# An antibody Fv against nucleoid-associated protein HY723_00270

The target is nucleoid-associated protein HY723_00270 from a Chloroflexota bacterium.

Target sequence: MGMNRDMMARLQQMQERALKAQADLAEQVVEGTAGGGAVAIAITGGLAVKWLKIDAEVVDPGDVEMLEDLVTAALNEALQKVQELQTQQIAGLAGQFGLNLPR

Starting Fv, numbered sequentially along each chain: VH: EVKLLESGPGLVAPSESLSITCTISGFSVTSYRVSWIRQPPGKGLEWLGVILTNGFTSFNSLFKSRLSITRDNSKSQVFLEMDSLQTDDTAMYYCAKTETPGGMDYWGQGTSVTVSS VL: EIVMTQSPKFMSTSIGDRVNITCKATQNIHNFLTWYQQKPGQSPQALIFLASKRFTGVPARFTGSGSGTDFTLTINNVKSEDLADYFCLQFFQTQTTFGSGTKLEIK

Predicted complex (target, then binder):
């Protein structure tokens, strides 16, 4: 048994809004930092890296592990912010269509 | 000379919102990060959040759902908003200049906020 | 979240003494640690950054040491004006956290 015409129109509207939300998310930029901003990285909601900045003061050939830890921390923070944006977009779409999402 | 000055409501009723303004001179709000910190009476310091030079923000996860930080570059002002205040939000609230690599190097004098019926 | 644990919570000392205040981090923060002094009725003032470097104007009797997870602020030749609360701060992560604080009293 198929869906009626009103239900199919509703599903098509949901698809169009989800595609727009995905496109909007891909253009949003978040920033992760570490070491008080000694390393900063910007990524989009679509997971494209916009830039990475490293303060020369934390570049020490005798302590590469510190730089690796700083870059890792900054990237993980940026990725966490993308995940939060993705969750907010899903909750917003669910609210527009009267759905309740588990937290 | 670097100066930060907090200005807030003093007294706030429970469940209402707090708005504090940090007025800054001696540096550009687009050149240095600005952090918000609070100190409940007789207790330690709690970092609330930061606004970065590019306007992006980050918040303490314990307060994140209730906080907003914004700025007005033309007025050299940074704003803290906090929703749904309760009596344990009573504290001295500070803004501070944040500098790499030193952390928060210049602090305002603070503004006292009391949450009471 | 990186938790910063300070000890002691309270210390009573005499003028001229040497005082050690410790701060421990729950994970490696390398040297991204700052020490603050808060005198009664005042806002915090920065003492030491990058674990061991003094801010301009800070007396040489304040020294910082340590790296990784264990850090110490040393006050040599304590003076009456050193009556204050002392806090550490990690700024390795943007989720920056303060230590619980140490109250120093002078007998």
């Amino acid at each position: 048994m198929g869906m009626n015409r009103d239900m199919m129109a509703r599903l098509q509207q949901m698809q169009e809004r989800a595609l727009k939300a995905q496109a909007d998310l891909a253009e949003q930029v978040v920033e992760g930092t570490a070491g008080g901003g000694a390393v900063a990285i910007a990524i989009t909601g679509g997971l494209a890296v916009k830039w990475l900045k490293i303060d020369a003061e934390v570049v020490d050939p005798g302590d590469v592990e510190m730089l690796e830890d700083l870059v890792t921390a900054a990237l993980n923070e940026a990725l966490q912010k993308v995940q939060e944006l993705q969750t907010q977009q899903i909750a917003g779409l669910a609210g527009q269509f009267g759905l309740n999402l588990p937290r | 000379e670097v100066k930060l000055l907090e200005s807030g409501p003093g007294l706030v009723a429970p469940s209402e919102s707090l708005s504090i303004t940090c007025t800054i001179s001696g540096f550009s709000v687009t050149s240095y990060r600005v952090s918000w910190i609070r100190q409940p009476p007789g207790k330690g310091l709690e970092w609330l959040g930061v606004i970065l030079t590019n306007g992006f923000t980050s918040f303490n996860s314990l307060f994140k759902s209730r906080l907003s930080i914004t700025r007005d570059n033309s007025k050299s002002q940074v704003f803290l908003e906090m929703d749904s205040l309760q009596t344990d939000d009573t504290a001295m609230y500070y803004c501070a200049k944040t500098e790499t690599p030193g952390g928060m190097d210049y602090w305002g004098q603070g503004t006292s906020v009391t949450v009471s019926s | 979240e990186i938790v910063m644990t300070q000890s002691p919570k309270f210390m009573s000392t005499s003028i001229g003494d040497r005082v050690n205040i410790t701060c421990k981090a729950t994970q490696n923060i390398h040297n991204f640690l700052t020490w603050y002094q808060q005198k009664p009725g005042q806002s915090p003032q920065a003492l030491i950054f990058l674990a061991s470097k003094r801010f301009t104007g800070v007396p040489a009797r304040f020294t910082g040491s340590g790296s990784g997870t264990d850090f110490t602020l040393t006050i040599n030749n304590v003076k009456s004006e050193d009556l204050a609360d002392y806090f550490c701060l990690q700024f390795f992560q943007t989720q920056t956290t303060f230590g619980s604080g140490t109250k120093l009293e002078i007998k």

Nothing here is measured in a lab: the structures and the effects of all changes are computed predictions.

## Light-chain aromatics at the target's glycine loop and helices

Grafting light Phe92Val onto the starting design, the first template, greatly loosens its predicted grip on the target. In CDR-L3, Phe92 lies against target Asp69, Leu70 and Ala73 on a helix, while its backbone hydrogen-bonds to that of target Gly35. The mutant has no reliable docked position. Valine is probably too short to cover the helix as the ring does.

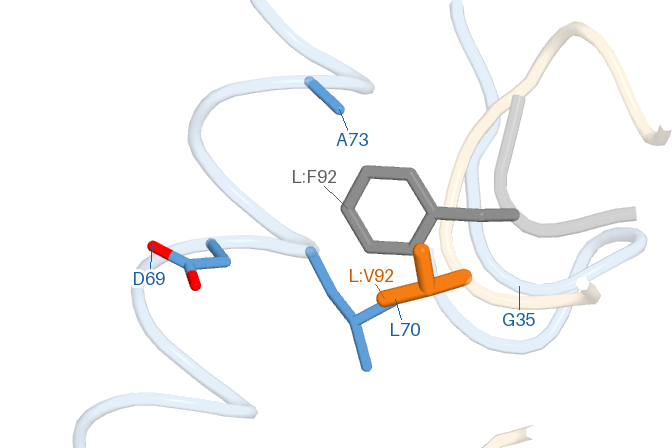
Light Phe92Val beside target Gly35, Asp69, Leu70 and Ala73, with the old side chain gray, the new one orange and target residues blue. Throughout, dashed lines are the polar contacts of just the one model drawn; the text follows the consensus of the predictions, so the two can differ.

Predicted affinity class for light Phe32Met with light Phe91Gly: compromised. In CDR-L1, Met32 keeps the ring's contacts with target Gly35, Val58 and Met66 but misses Leu70. In CDR-L3, Gly91 makes backbone hydrogen bonds to target Gly35 and Gly36, but the packing Phe91 provides there is gone. Light Phe92 also loses target Ala73. New contacts, such as light His30 with target Glu65, apparently do not repay the lost hydrophobic cover, though neither change is tested alone.

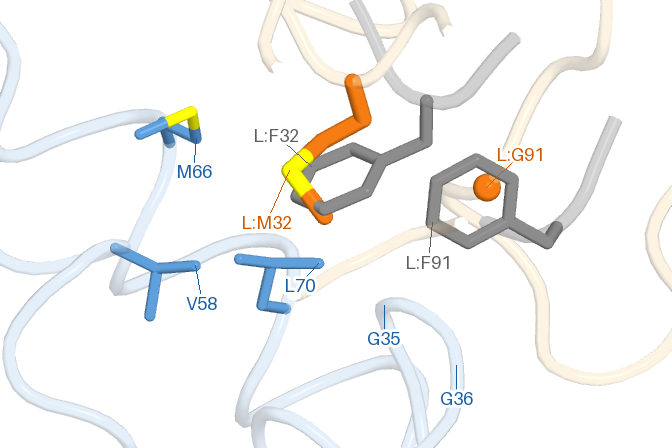
Light Phe32Met and Phe91Gly with target Gly35, Gly36, Val58, Met66 and Leu70.

## CDR-H2 on the target strand, and the light-chain loops

Note: heavy Asn54Tyr with heavy Phe56Pro is expected to weaken the complex. In the template's CDR-H2, Asn54 hydrogen-bonds to target Glu31, and Phe56 rests along target Val29, Val30 and Glu31. The mutant cannot be placed with confidence. A bulky tyrosine may spoil the short polar contact, or proline may distort the loop while removing the ring.

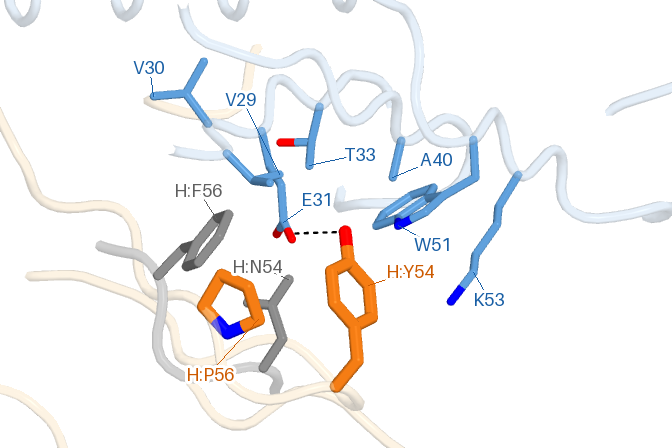
Heavy Asn54Tyr and Phe56Pro near target Val29, Val30, Glu31 and Trp51.

Grafting heavy Phe56Tyr alone onto the template loosens its modelled grip. The change only adds a hydroxyl to the ring lying on target Val29 to Glu31, yet the binding geometry becomes uncertain. The site may tolerate a polar tip poorly, but the contacts do not establish why.

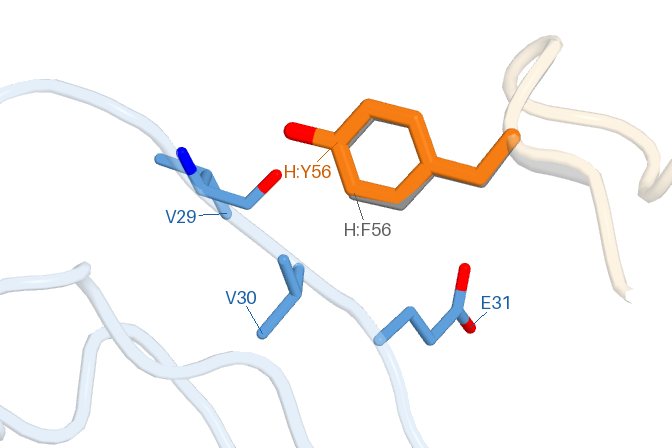
Heavy Phe56Tyr laid onto the template's pose, with target Val29, Val30 and Glu31.

Predicted affinity class for heavy Phe56Leu with light Phe32Lys: severely compromised. The rings facing target Val29 to Glu31 and target Val58, Met66 and Leu70 are both removed, and no dependable pose emerges. Burying lysine's charge in the latter, hydrophobic patch is likely costly, although the leucine may share the blame.

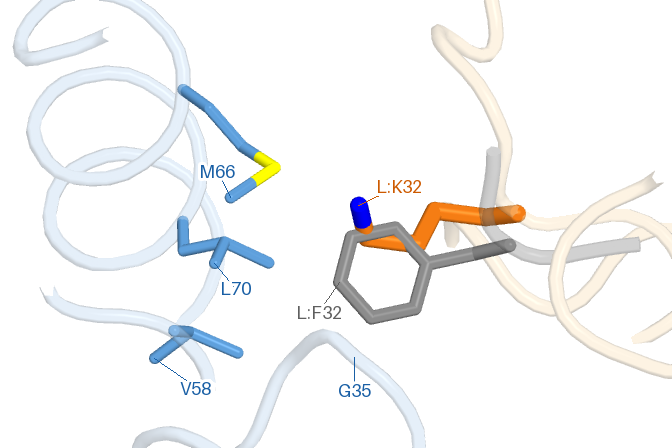
Light Phe32Lys laid onto the template's pose, with target Gly35, Val58, Met66 and Leu70.

Note: light Asn31Trp with light Thr94Arg is expected to weaken the complex greatly. Asn31 in CDR-L1 only grazes target Met66, whereas Thr94 in CDR-L3 hydrogen-bonds to target Thr33 and Glu77. The mutant's placement is unresolved. Arginine might seem a good partner for glutamate, but it may be too long for threonine's niche, and tryptophan adds bulk of its own.

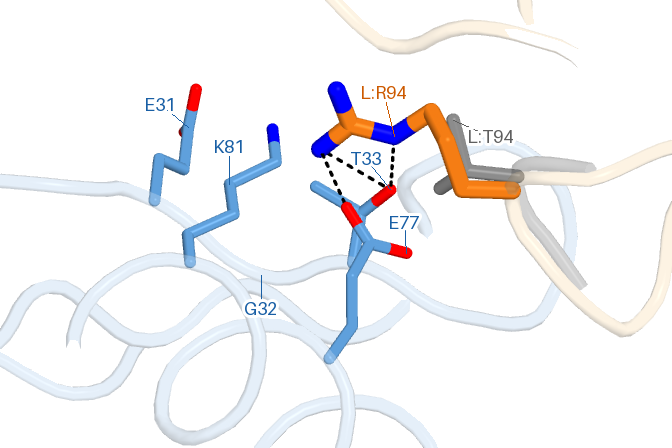
Light Thr94Arg with target Glu31, Thr33, Glu77 and Lys81.

Grafting heavy Phe56Met and light Thr94Ile onto the template loosens its predicted grip. Isoleucine keeps threonine's branching but has no hydroxyl to offer target Thr33 and Glu77, while methionine puts a flexible chain in place of the ring beside target Val29. Either could matter, and the modelled complex is too uncertain to show new contacts.

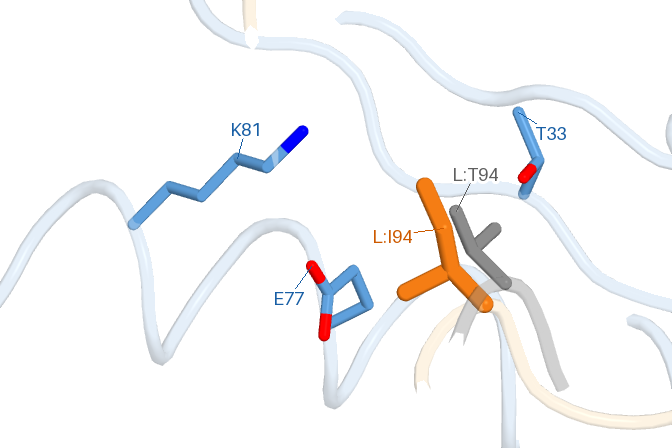
Light Thr94Ile with target Thr33, Glu77 and Lys81.

Predicted affinity class for heavy Ser58Ala with light Phe91Pro: severely compromised. Ser58 in CDR-H2 only brushes target Lys81, while Phe91 covers target Gly35 and Gly36 and bonds to the latter backbone to backbone. No trustworthy pose results. Proline plausibly bends CDR-L3 away from that pairing, though its effect is not separated from the alanine's.

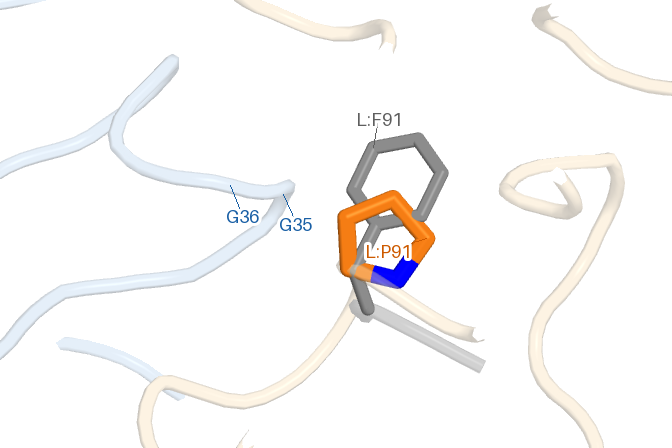
Light Phe91Pro with target Gly35 and Gly36.

## Around target Glu31, Glu77 and Lys81

Note: heavy Asn54Thr is expected to strengthen the complex. Threonine keeps the hydrogen bond to target Glu31, and nearby heavy Ser58 now hydrogen-bonds to target Glu77 and Lys81. The branched side chain may settle CDR-H2 so that it meets the target helix better. This mutant replaces the starting design as the template.

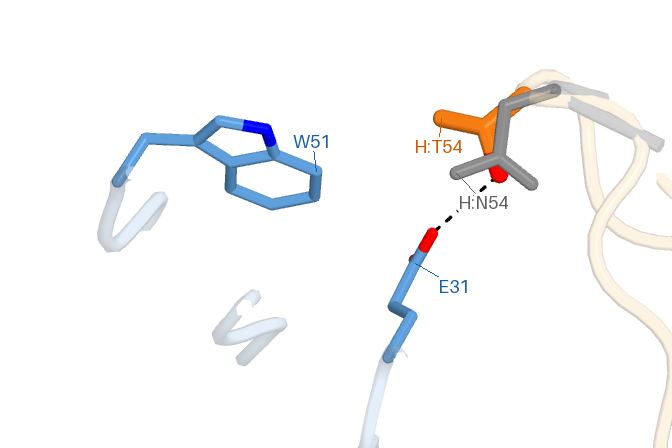
Heavy Asn54Thr with target Glu31 and Trp51.

Grafting light Phe32Tyr and light Thr94Ser onto the new template loosens its computed grip. The Fv adopts a different pose. Tyr32 still touches target Met66 and hydrogen-bonds to target Asp69, but leaves Gly35, Val58 and Leu70. Ser94 bonds to target Glu77 and the backbone of target Thr33, without threonine's packing on Glu77. Both changes give up nonpolar contact, which may explain the result.

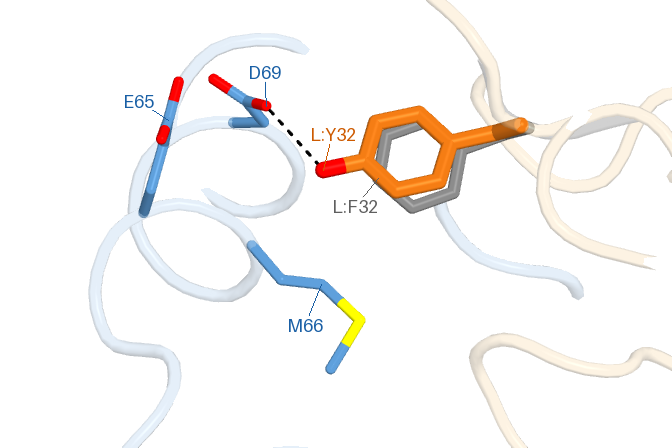
Light Phe32Tyr, with the old binder laid onto the new pose, near target Glu65, Met66 and Asp69.

Predicted affinity class for heavy Ser58Asp with heavy Gly102Lys: improved. Asp58 trades serine's hydrogen bonds for a salt bridge to target Lys81, despite lying near the like charge of target Glu77. Heavy position 102, in CDR-H3, has no lasting target contact before or after. Elsewhere, heavy Thr100 reaches target Asp55, and heavy Thr57 loses a backbone hydrogen bond to target Lys81. The salt bridge is a plausible cause, but lysine could also help at a distance on this acidic target. Both changes enter the template.

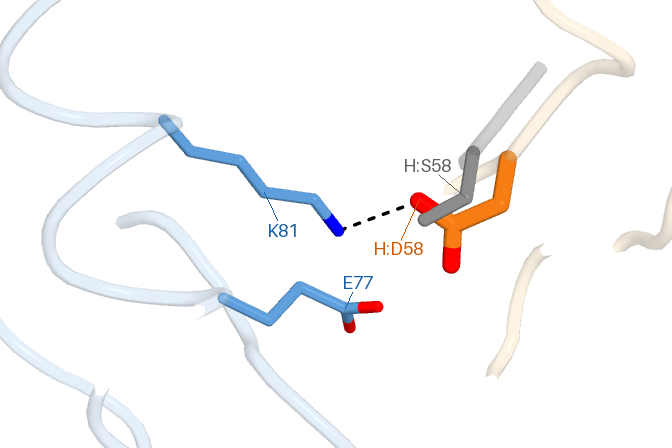
Heavy Ser58Asp with target Glu77 and Lys81.

Note: heavy Asp58Tyr with light Phe92Val is expected to weaken the complex greatly. Tyrosine cannot form the salt bridge to target Lys81, valine removes the ring from target Asp69, Leu70 and Ala73, and the docking becomes unreliable. Since Phe92Val alone is already very damaging in the starting design, this says little about tyrosine.

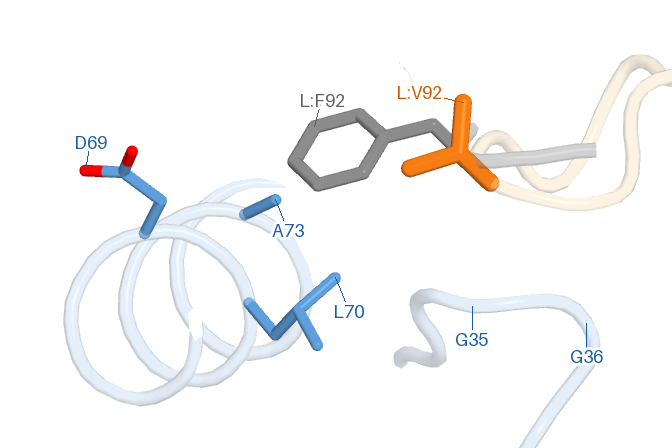
Light Phe92Val with target Gly35, Gly36, Asp69, Leu70 and Ala73.

## The CDR3 loops and their surroundings

Grafting heavy Thr100Ser onto the template leaves its predicted grip about the same. In CDR-H3, Thr100 hydrogen-bonds to the backbone of target Gly36 and leans on target Ala38 and Asp55. Serine instead touches target Gly37 and bonds to target Asp55 and the Ala38 backbone, while light Thr94 loses its bond to the backbone of target Thr33. The exchanges seem to balance, and the template keeps threonine.

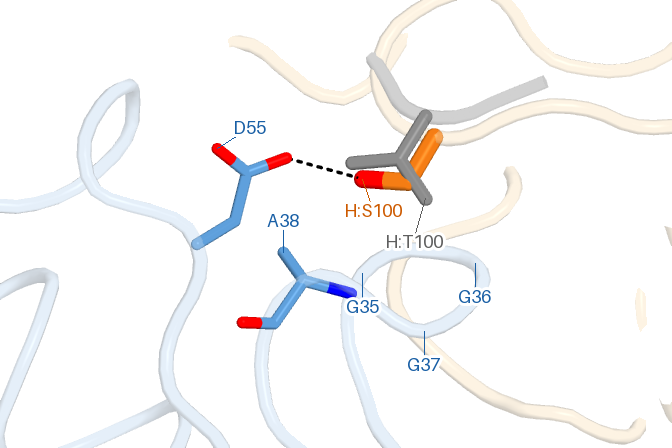
Heavy Thr100Ser with target Gly35 to Ala38 and Asp55.

Predicted affinity class for heavy Phe56Met with light Phe92Leu: severely compromised. Leu92 keeps the backbone bond to target Gly35 and contact with target Asp69, but loses Leu70 and Ala73. Met56 leaves target Val29 and only skims target Glu31 and Trp51. The pose shifts: heavy Arg33 gains a salt bridge to target Glu57, but heavy Thr54 and Asp58 lose their bonds to target Glu31 and Lys81. Hydrophobicity alone apparently cannot replace this pair of rings.

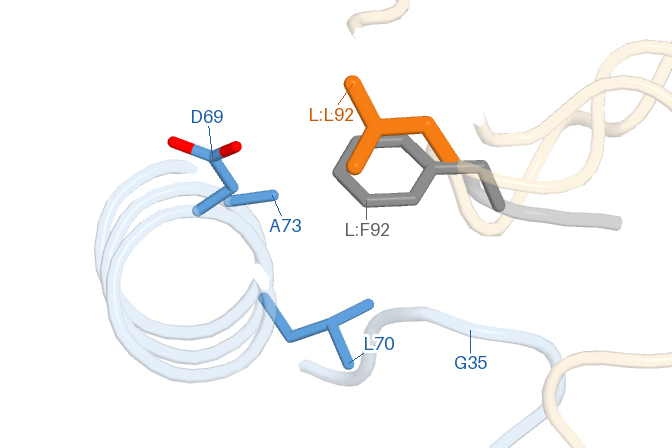
Light Phe92Leu with target Gly35, Asp69, Leu70 and Ala73.

Note: light Asn31Lys with light Phe91Ile is expected to strengthen the complex. Lys31 packs against target Met66, which asparagine hardly reaches. Ile91 still covers target Gly35 and Gly36, and adds a backbone hydrogen bond with Gly35 to the existing one with Gly36. Glycine at light 91 makes these bonds too, so isoleucine may help by combining them with packing. Target Glu57 also gains contact with light Leu50 and a salt bridge with light Lys53, both in CDR-L2. The credit cannot be divided, and both changes are kept.

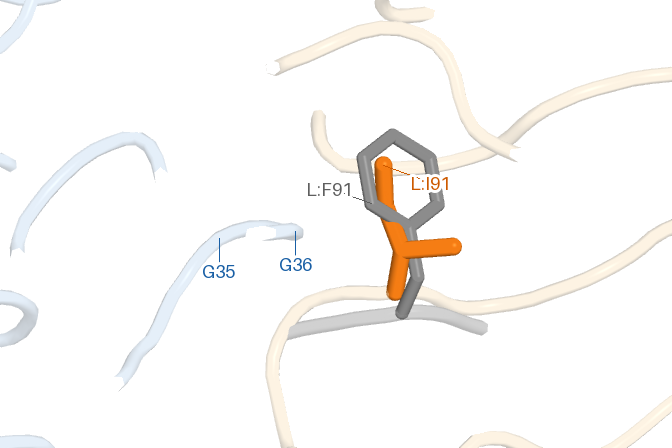
Light Phe91Ile with target Gly35 and Gly36.

## The whole interface

The best design carries heavy Asn54Thr, Ser58Asp and Gly102Lys with light Asn31Lys and Phe91Ile. It is predicted to bind far better than the start, with a confidently modelled interface.

Final sequence: VH: EVKLLESGPGLVAPSESLSITCTISGFSVTSYRVSWIRQPPGKGLEWLGVILTTGFTDFNSLFKSRLSITRDNSKSQVFLEMDSLQTDDTAMYYCAKTETPKGMDYWGQGTSVTVSS VL: EIVMTQSPKFMSTSIGDRVNITCKATQNIHKFLTWYQQKPGQSPQALIFLASKRFTGVPARFTGSGSGTDFTLTINNVKSEDLADYFCLQIFQTQTTFGSGTKLEIK

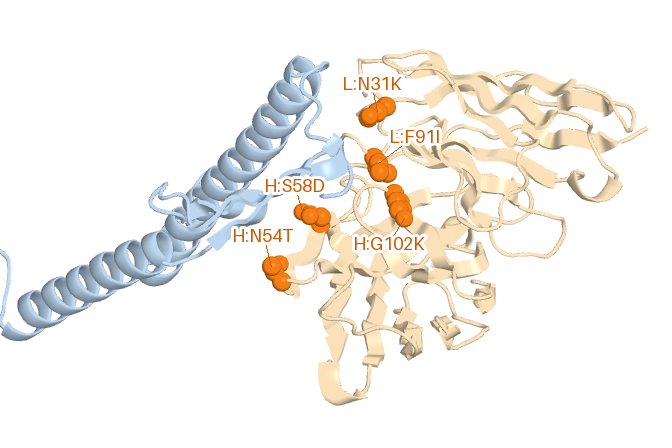
The final complex, with the target pale blue, the binder pale orange and side chains that differ from the start as orange spheres.

The predictions favor phenylalanine at light 92, over target Leu70 and Ala73, and at heavy 56, beside target Val29, each supported by a change made alone. Paired changes suggest the same for light 32, against target Val58, Met66 and Leu70. The target's glycine loop offers backbone, which is met by hydrogen bonds from heavy Arg33, a small hydroxyl residue at heavy 100, and the main chain of light 91 and 92. A hydrophobic side chain at light 91 fits there and need not be aromatic.

Around this core, the models favor threonine at heavy 54 for target Glu31 and at light 94 for target Thr33 and Glu77. The preferred design also sets light Lys31 on target Met66 and pairs opposite charges: heavy Asp58 with target Lys81, heavy framework Lys64 with target Glu84, and light Lys53 with target Glu57.

The predictions argue most directly against shrinking light Phe92 or adding a hydroxyl to heavy Phe56. On the weaker evidence of paired changes, they also disfavor charged or polar groups at light 32, glycine or proline at light 91, and replacing light Thr94.